Client: The target is an XRE family transcriptional regulator: MEFETTIKERREAAGLTQAELAEAVGVTRQTILYVEKGEYNPSLELAWCIAREFDARIEDVFDLPETADDPM

The starting antibody Fv, numbered sequentially along each chain, is: VH: QVQLVQSGAEVKKPGASVKVSCKASGYTFPINAMNWMRQAPGQGLEWMGWIALLDRAATYADKFQGRVTFTLDTSISTAYMELSRLRSDDTAVYYCARRGSSPLPGSALGIWGQGTLVTVSS VL: DVVMTQSPLSLPVTLGQPASISCRSSQSLLYGGGRNYLHWYLQKPGQSPQLLIYEASNRFSGVPDRFSGSGSGTDFTLKISRVEAEDVGVYYCMQSLELPKTFGQGTKLEIK

Predicted complex (target, then binder):
């Protein structure tokens, strides 16, 4: 599943490199690269860590496609 | 406060391996990365790489790729660095370090272990 | 790799006098938001390095205000306004903009 994120915009506004964000949330720089491009579906834990780094909610950082249905 | 306590000094012969431990203590053990550096006697500091604690994946500096392995035992809050096929020029003090708590930006390494001397001699 | 060059490599100083250490990087360490990914450490004799200054100019917690950092881009300076005996050791700059993280060669500060 591909999705849109605001990670790159938020990271750049905060003046963070991909390597610094990666170090902060405990992943590799490559993982941040792929998540920013929407080419990697993060675990819930990773999504939470990224969102918390920006003092935001997961749904504010990650935007799933409207045609994607999540089970309840 | 978070502290990093490393294992004791080691003496090894060329061709052997060494495994250095780095135990974090404190109630705020982080979910970020553990960095490893070394310092040869009378020389400067050299970054060896880091292990990302959440995805348990390592990034190695090119110089050490293929000889170093970073691992974790999260049940005892301990990171490990293993260096194989030791040579005399691997004699150094090895350090673990991590970034400090937010808002310490810029990947500055605010928390360091005490260092572990590894001596490689015939 | 980003090369970090310090000068001087040896710095004898009289107690109570100022000291200044230069660090130059092979590429700009300035990133978005005006942040410089340059940090200063002191390694006292027999100790591990300790953080003094992060992001070029910010003193780390507990660091005396006689230490100050300045500079941007490729040229950075650490200053000690009045050197005390406890300031003896080797000073390192480190960049964290690019991997691998890299250090300067070190500046050994001694009391003459």
């Amino acid at each position: 599943m591909e999705f849109e994120t605001t990670i790159k915009e938020r990271r750049e506004a905060a003046g963070l490199t991909q390597a610094e964000l990666a170090e902060a949330v405990g992943v590799t720089r490559q993982t941040i690269l792929y998540v920013e491009k929407g080419e990697y579906n993060p675990s819930l834990e990773l999504a939470w860590c990224i969102a918390r780094e920006f003092d935001a909610r997961i749904e504010d950082v990650f935007d799933l496609p409207e045609t994607a249905d999540d089970p309840m | 406060q978070v502290q990093l306590v490393q294992s004791g000094a080691e003496v090894k012969k060329p061709g052997a391996s060494v495994k250095v431990s780095c135990k974090a203590s404190g109630y705020t053990f982080p979910i970020n990365a553990m960095n490893w550096m070394r310092q040869a006697p009378g020389q400067g500091l050299e970054w060896m790489g880091w292990i990302a604690l959440l995805d348990r994946a390592a990034t190695y500096a090119d110089k050490f790729q293929g000889r170093v392995t970073f691992t974790l035992d999260t049940s005892i809050s301990t990171a490990y660095m293993e260096l194989s096929r030791l040579r005399s020029d691997d004699t150094a003090v090895y350090y673990c370090a991590r970034r400090g708590s937010s808002p310490l930006p810029g990947s500055a390494l605010g928390i360091w272990g005490q260092g572990t001397l590894v001596t490689v001699s015939s | 790799d980003v090369v970090m060059t310090q000068s001087p490599l040896s710095l004898p100083v009289t107690l109570g006098q100022p000291a200044s250490i230069s660090c130059r990087s092979s590429q700009s360490l300035l990133y978005g938001g005006g942040r410089n990914y340059l940090h200063w450490y002191l390694q006292k004799p027999g100790q591990s390095p300790q953080l003094l200054i992060y992001e070029a100019s910010n003193r780390f917690s507990g660091v005396p205000d006689r230490f100050s950092g300045s500079g941007s881009g490729t040229d950075f300076t650490l200053k000690i306004s009045r050197v005390e005996a406890e300031d003896v050791g080797v000073y390192y700059c480190m960049q964290s903009l690019e991997l691998p993280k890299t250090f300067g060669q070190g500046t050994k500060l001694e009391i003459k």

Consultant: Every structure and effect on binding here is computed, reflecting a prediction model's judgment of the interface rather than a measurement.

Client: What happens with heavy A to Y at position 33 and L to N at position 54?

Consultant: Heavy A33 and L54 form backbone hydrogen bonds with target E23 and G26 respectively, and the leucine also rests against target V27, E45 and L46. The pair comes out far behind in the prediction. No reliable pose emerges, so contacts cannot explain why.

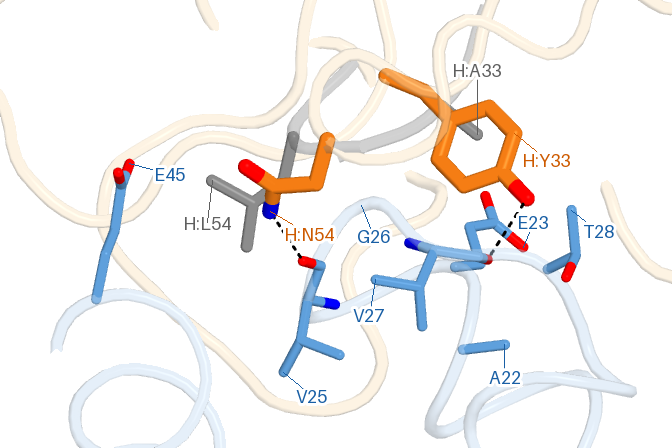
Heavy A to Y at position 33 and L to N at position 54, with old side chains gray, new ones orange and target residues, including E23 and G26, blue. Dashes in these pictures mark polar contacts in a single prediction; the text goes by what most predictions agree on, which may be fewer bonds.

Client: And heavy I to G at position 31?

Consultant: The isoleucine only grazes target A24, V25 and G26. Glycine comes out ahead in the prediction and becomes the running best. It touches little itself, but heavy P30 now meets target W48, while heavy N32 and S102 hydrogen-bond to target A24 and E53 respectively. Removing bulk probably lets its neighbours settle closer.

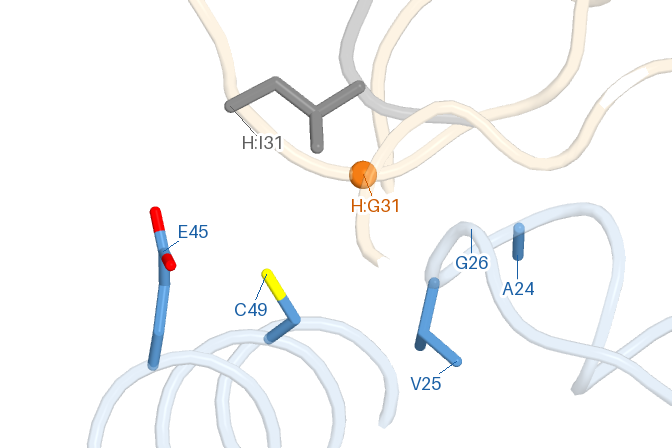
Heavy I to G at position 31, beside target A24, V25 and G26.

Client: What about heavy G to F at position 31?

Consultant: The glycine skims target A24 through G26 and C49. Phenylalanine falls behind. Its ring lies against target W48 and C49, but the three neighbouring contacts just gained disappear, suggesting that bulk here displaces them.

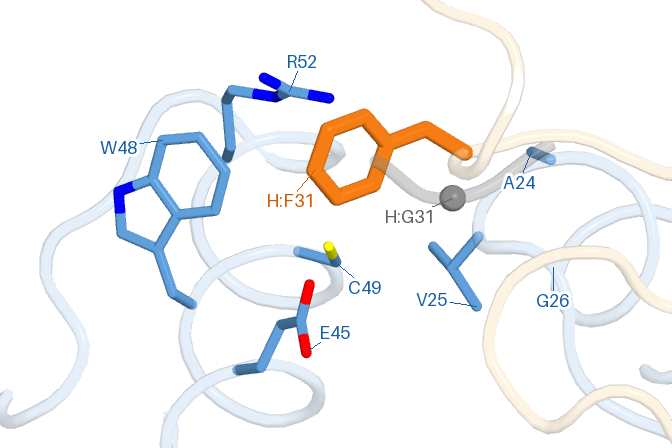
Heavy G to F at position 31, near target W48 and C49.

Client: How does light Y to T at position 37 fare?

Consultant: The tyrosine hydrogen-bonds to target E20 and the backbone of target G15 and T17. The prediction comes out about level, so the running best stays. Threonine merely brushes target E20, which suggests those bonds are dispensable.

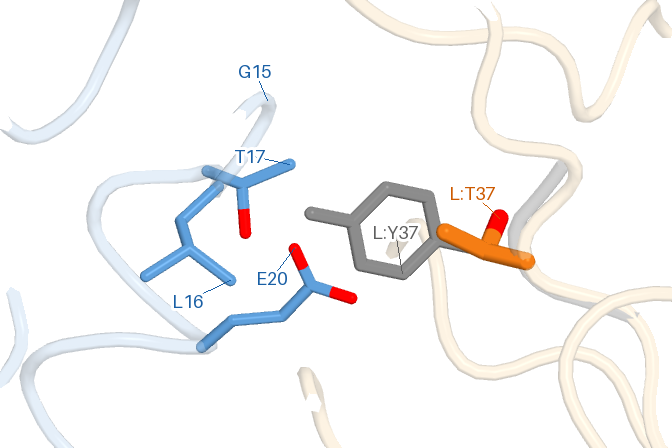
Light Y to T at position 37, with target G15, T17 and E20.

Client: Suppose light R to Y at position 35 accompanies light Y to D at position 37?

Consultant: Light R35 contacts target A14 and G15 and forms a salt bridge with target E20, which light Y37 also touches. Again there is little predicted change. Light Y35 covers target A13 through G15, and light S96 bonds to target E20, perhaps offsetting the nearby negative charge of light D37.

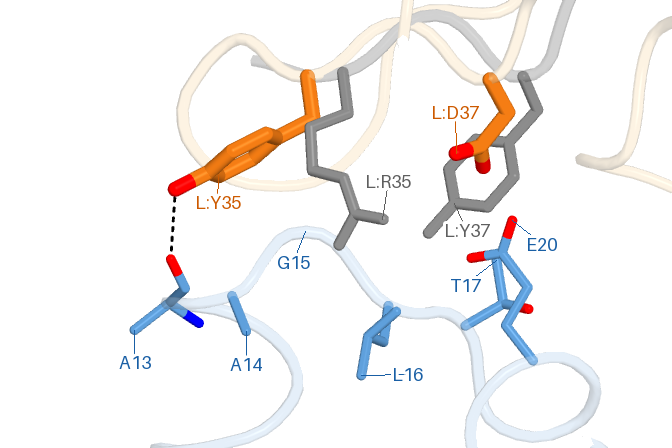
Light R to Y at position 35 and Y to D at position 37, near target A13, G15 and E20.

Client: What of heavy R to Y at position 99 with light Y to F at position 37?

Consultant: The arginine leans on target E23 and A24, and the tyrosine bonds to target G15, T17 and E20. This round lands far behind. Light F37 keeps only packing contacts, heavy Y99 bonds to the target A24 backbone, and heavy S102 loses target E53. Since light position 37 tolerates other edits, the heavy edit is the likelier cause, though it is not isolated.

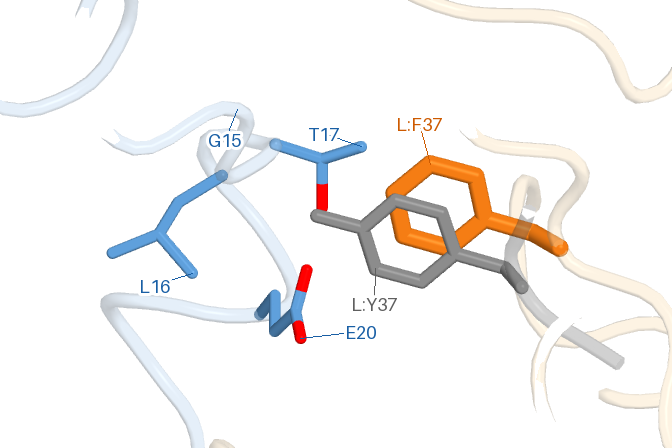
Light Y to F at position 37, beside target T17 and E20.

Client: And light Y to R at position 31?

Consultant: This tyrosine lies along target G15, L16 and T17 and bonds to target R11. Arginine comes out behind in the prediction. It scarcely reaches target G15, so lost packing may be responsible, possibly with repulsion from target R11.

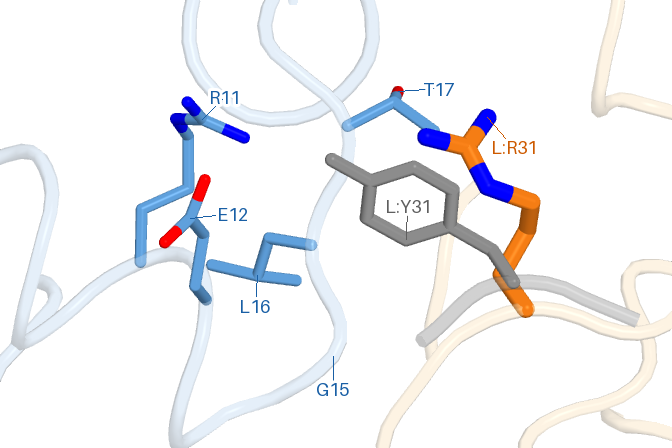
Light Y to R at position 31, with target R11 and G15.

Client: What does heavy S to L at position 107 do?

Consultant: The serine hydrogen-bonds to target E23. The prediction puts leucine behind. It presses against target E20 and E23, probably covering their charges without offering a polar partner.

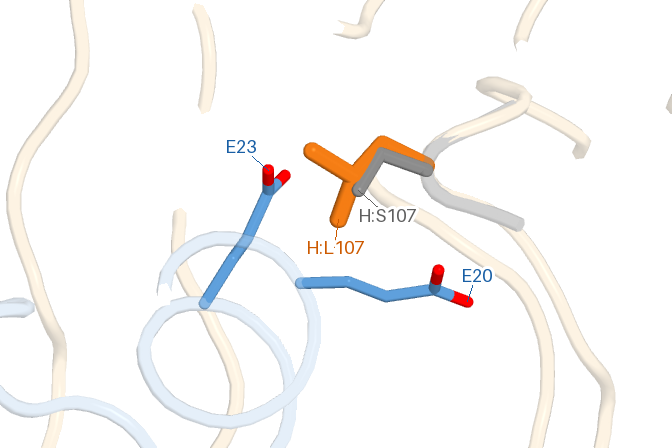
Heavy S to L at position 107, near target E20 and E23.

Client: How about heavy G to R at position 31 and S to D at position 102?

Consultant: The glycine sits lightly by target A24 through G26 and C49, and the serine bonds to target E53. Together the edits come out behind. Arginine meets target C49, heavy P30 loses target W48, and aspartate finds no stable partner. Crowding or repulsion from target E53 could each contribute.

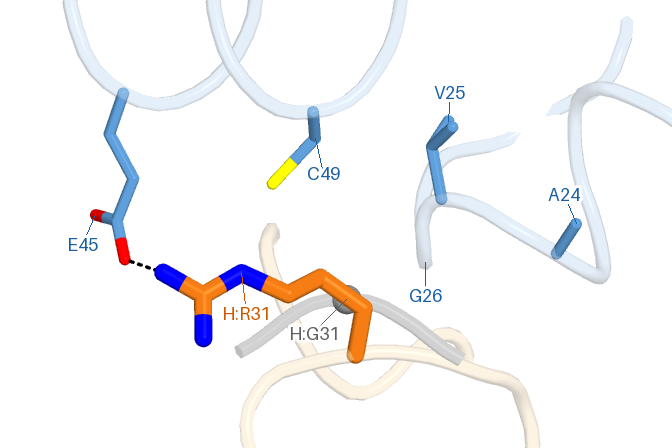
Heavy G to R at position 31, beside target E45 and C49.

Client: Next, heavy F to I at position 29 with light R to V at position 35?

Consultant: The phenylalanine rests on target R52, while the arginine contacts target A14, G15 and E20. The result is roughly even with the running best. Isoleucine hardly reaches target R52 and valine keeps only target G15, so the salt bridge to target E20 seems optional.

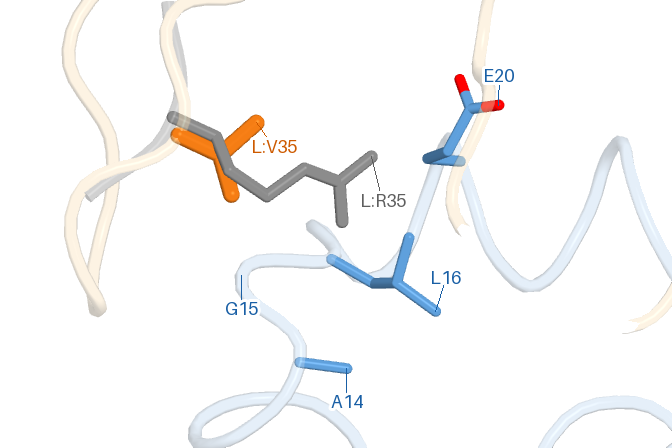
Light R to V at position 35, with target G15 and E20.

Client: And heavy R to I at position 99?

Consultant: The arginine sits against target E23 and A24. The prediction hardly moves. Isoleucine covers the same residues, although heavy A33 loses target E23. A positive charge appears unnecessary here.

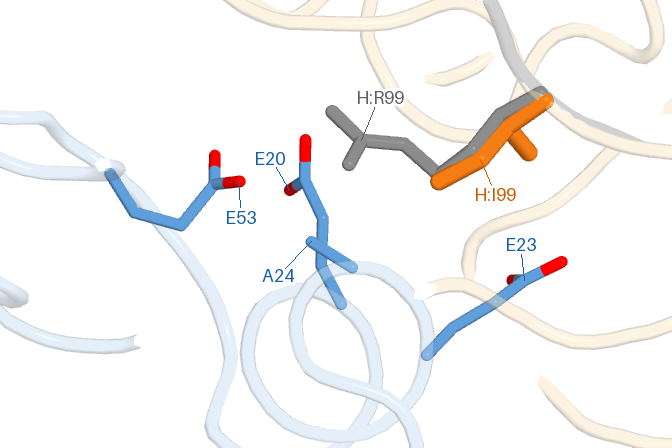
Heavy R to I at position 99, near target E23 and A24.

Client: What follows from heavy F to E at position 29 and N to Y at position 32?

Consultant: The phenylalanine touches target R52, and the asparagine shares a backbone hydrogen bond with target A24. The pair comes out ahead in the prediction and joins the running best. Both new residues make only glancing contact, but heavy D55 gains hydrogen bonds to target T28 and T31. The benefit may come from a shift in how the binder sits.

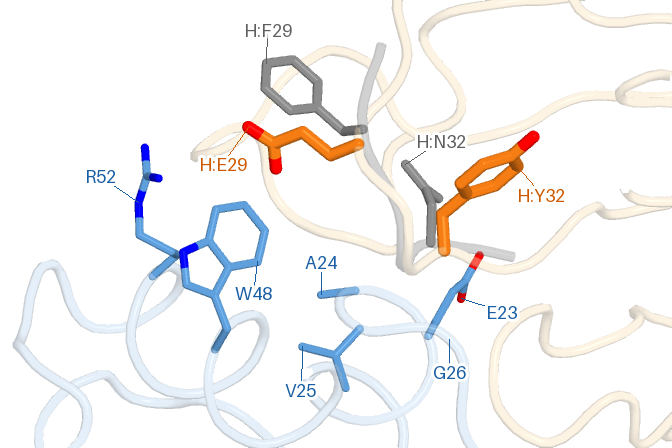
Heavy F to E at position 29 and N to Y at position 32, with target A24, W48 and R52.

Client: What about heavy L to K at position 54 with light Y to A at position 31?

Consultant: The leucine contacts target G26, E45 and L46, and the tyrosine covers target G15 through T17. This design falls far behind. Lysine adds a salt bridge to target E45, but alanine only skims target G15, and light Y37 loses target T17. Those losses may outweigh the gain, though neither edit is tested alone.

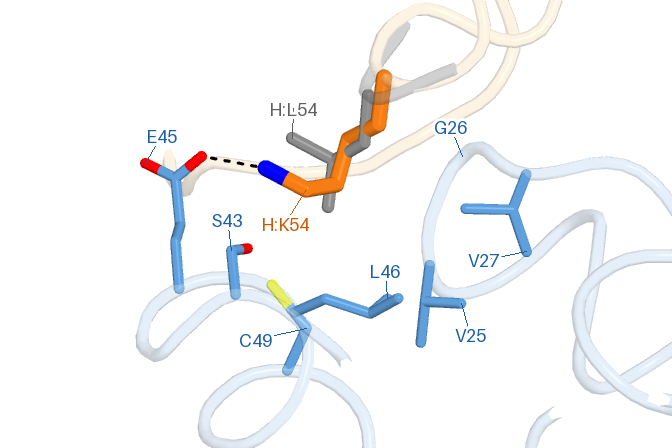
Heavy L to K at position 54, beside target G26, E45 and L46.

Client: And heavy L to H at position 54 with heavy S to R at position 102?

Consultant: The leucine has those same contacts, and the serine bonds to target E53. It is about a tie in the prediction. Histidine keeps the backbone bond to target G26 and adds a bond to target S43. Arginine pairs with target D55 but approaches the positive target R52, so gains and costs may cancel.

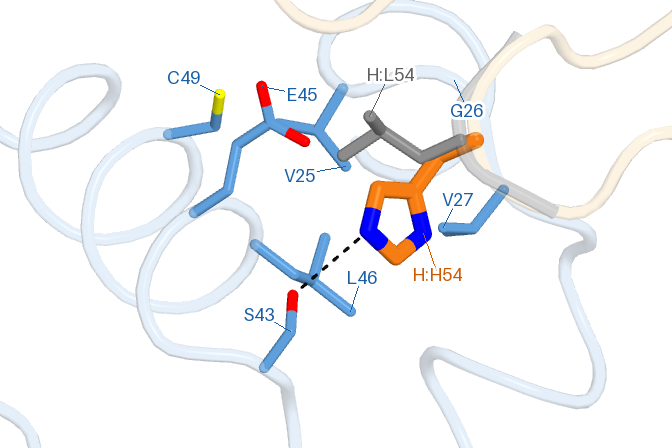
Heavy L to H at position 54, near target G26 and S43.

Client: How does heavy Y to R at position 32 fare?

Consultant: The tyrosine just brushes target E23 through G26. Arginine comes out far behind. Its contacts are equally faint, but heavy D55 loses contacts with target T28, and heavy R99 loses a bond to target A24. The harm looks indirect, and the contacts do not fully explain its size.

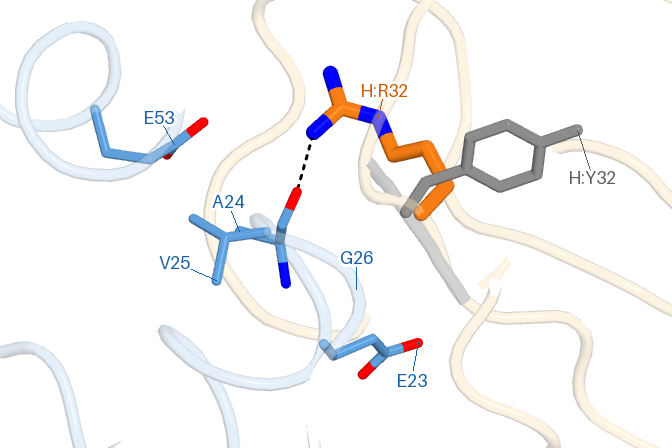
Heavy Y to R at position 32, with target E23 through G26.

Client: What of heavy S to N at position 107 with light Y to T at position 37?

Consultant: The serine now bonds to target E20, and the tyrosine contacts target G15, T17 and E20. This round comes out ahead, and both edits carry forward. Asparagine bonds to the target E20 backbone and rests on target E23, while threonine touches little. Since threonine alone makes no clear difference in an earlier design, asparagine plausibly supplies the gain.

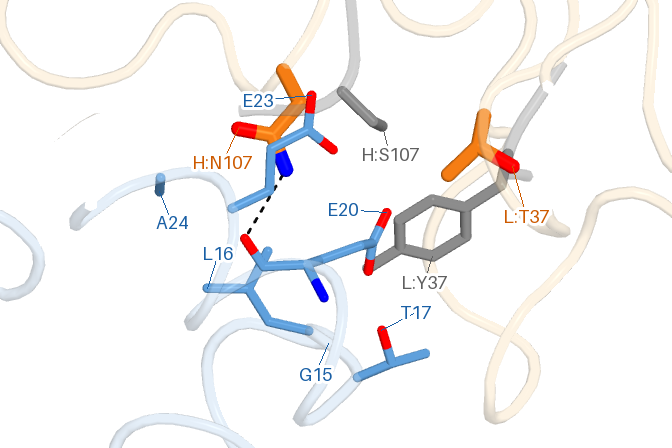
Heavy S to N at position 107 and light Y to T at position 37, near target T17, E20 and E23.

Client: And heavy Y to N at position 32, restoring the original residue?

Consultant: The tyrosine still only skirts target E23 through G26. Reverting puts the design behind. The backbone bond to target A24 returns, but heavy E29, P30 and D55 each lose a contact, suggesting that the ring helps position other residues.

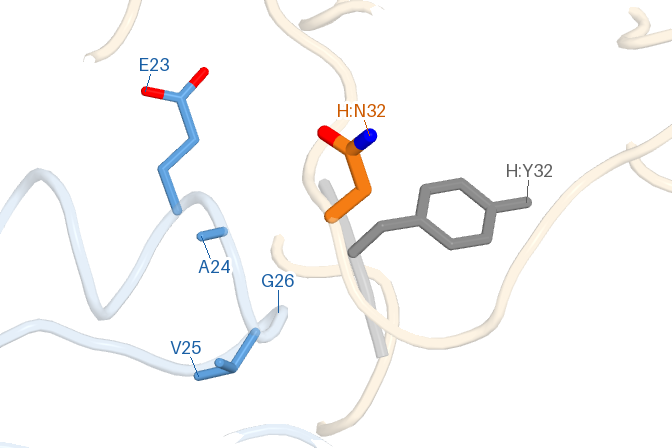
Heavy Y to N at position 32, beside target A24 and V25.

Client: What happens with light Y to N at position 31?

Consultant: The tyrosine lies across target G15, L16 and T17. Asparagine comes out ahead in the prediction and is kept. It hydrogen-bonds to target E20 and the target G15 backbone, while light R35 gives up its salt bridge and meets target L16. A short amide probably fits these polar groups better than the ring.

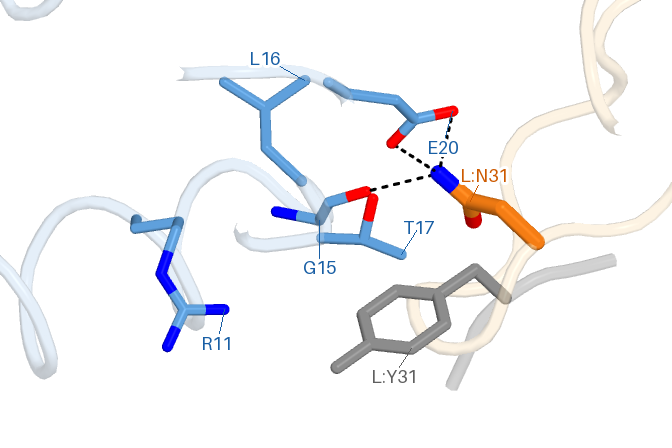
Light Y to N at position 31, with target G15 and E20.

Client: Which design is best overall?

Consultant: The one carrying heavy E29, G31, Y32 and N107 with light N31 and T37. It comes out far ahead of the start in the prediction, with a confidently modelled interface: VH: QVQLVQSGAEVKKPGASVKVSCKASGYTEPGYAMNWMRQAPGQGLEWMGWIALLDRAATYADKFQGRVTFTLDTSISTAYMELSRLRSDDTAVYYCARRGSSPLPGNALGIWGQGTLVTVSS VL: DVVMTQSPLSLPVTLGQPASISCRSSQSLLNGGGRNTLHWYLQKPGQSPQLLIYEASNRFSGVPDRFSGSGSGTDFTLKISRVEAEDVGVYYCMQSLELPKTFGQGTKLEIK

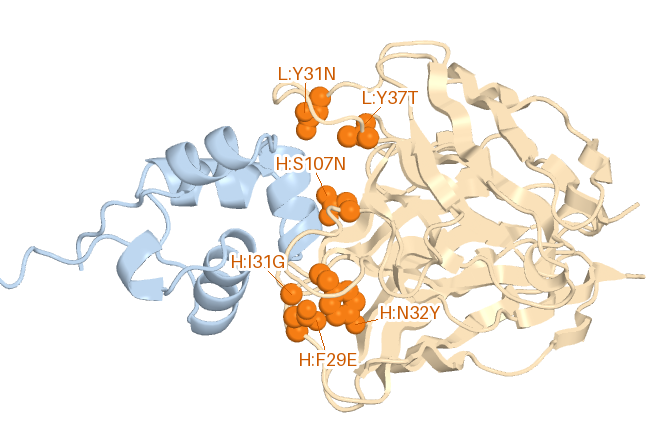
The whole final complex, with the target pale blue, the binder pale orange and side chains that differ from the start as orange spheres.

Client: So what does this target want from a binder?

Consultant: The predictions favor backbone hydrogen bonds from heavy L54 and D55 to target G26, with the aspartate also bonding to target T28 and T31. Heavy E29 and P30 rest on target W48, and the glutamate pairs with target R52. Target E23 meets heavy W50 and light K101, while target E53 meets heavy R99 and S102.

They also favor glycine at heavy position 31, tyrosine at heavy position 32, and short, neutral hydrogen-bonding side chains near target E20, namely asparagine at heavy position 107 and light position 31. Light positions 35 and 37 look permissive.

They disfavor bulk at heavy position 31, leucine at heavy position 107, and arginine at heavy position 32 or light position 31, despite the acidic target residues nearby. Tyrosine at heavy position 33 or 99, asparagine or lysine at heavy position 54, and alanine at light position 31 also warrant caution, though that evidence comes only from paired edits.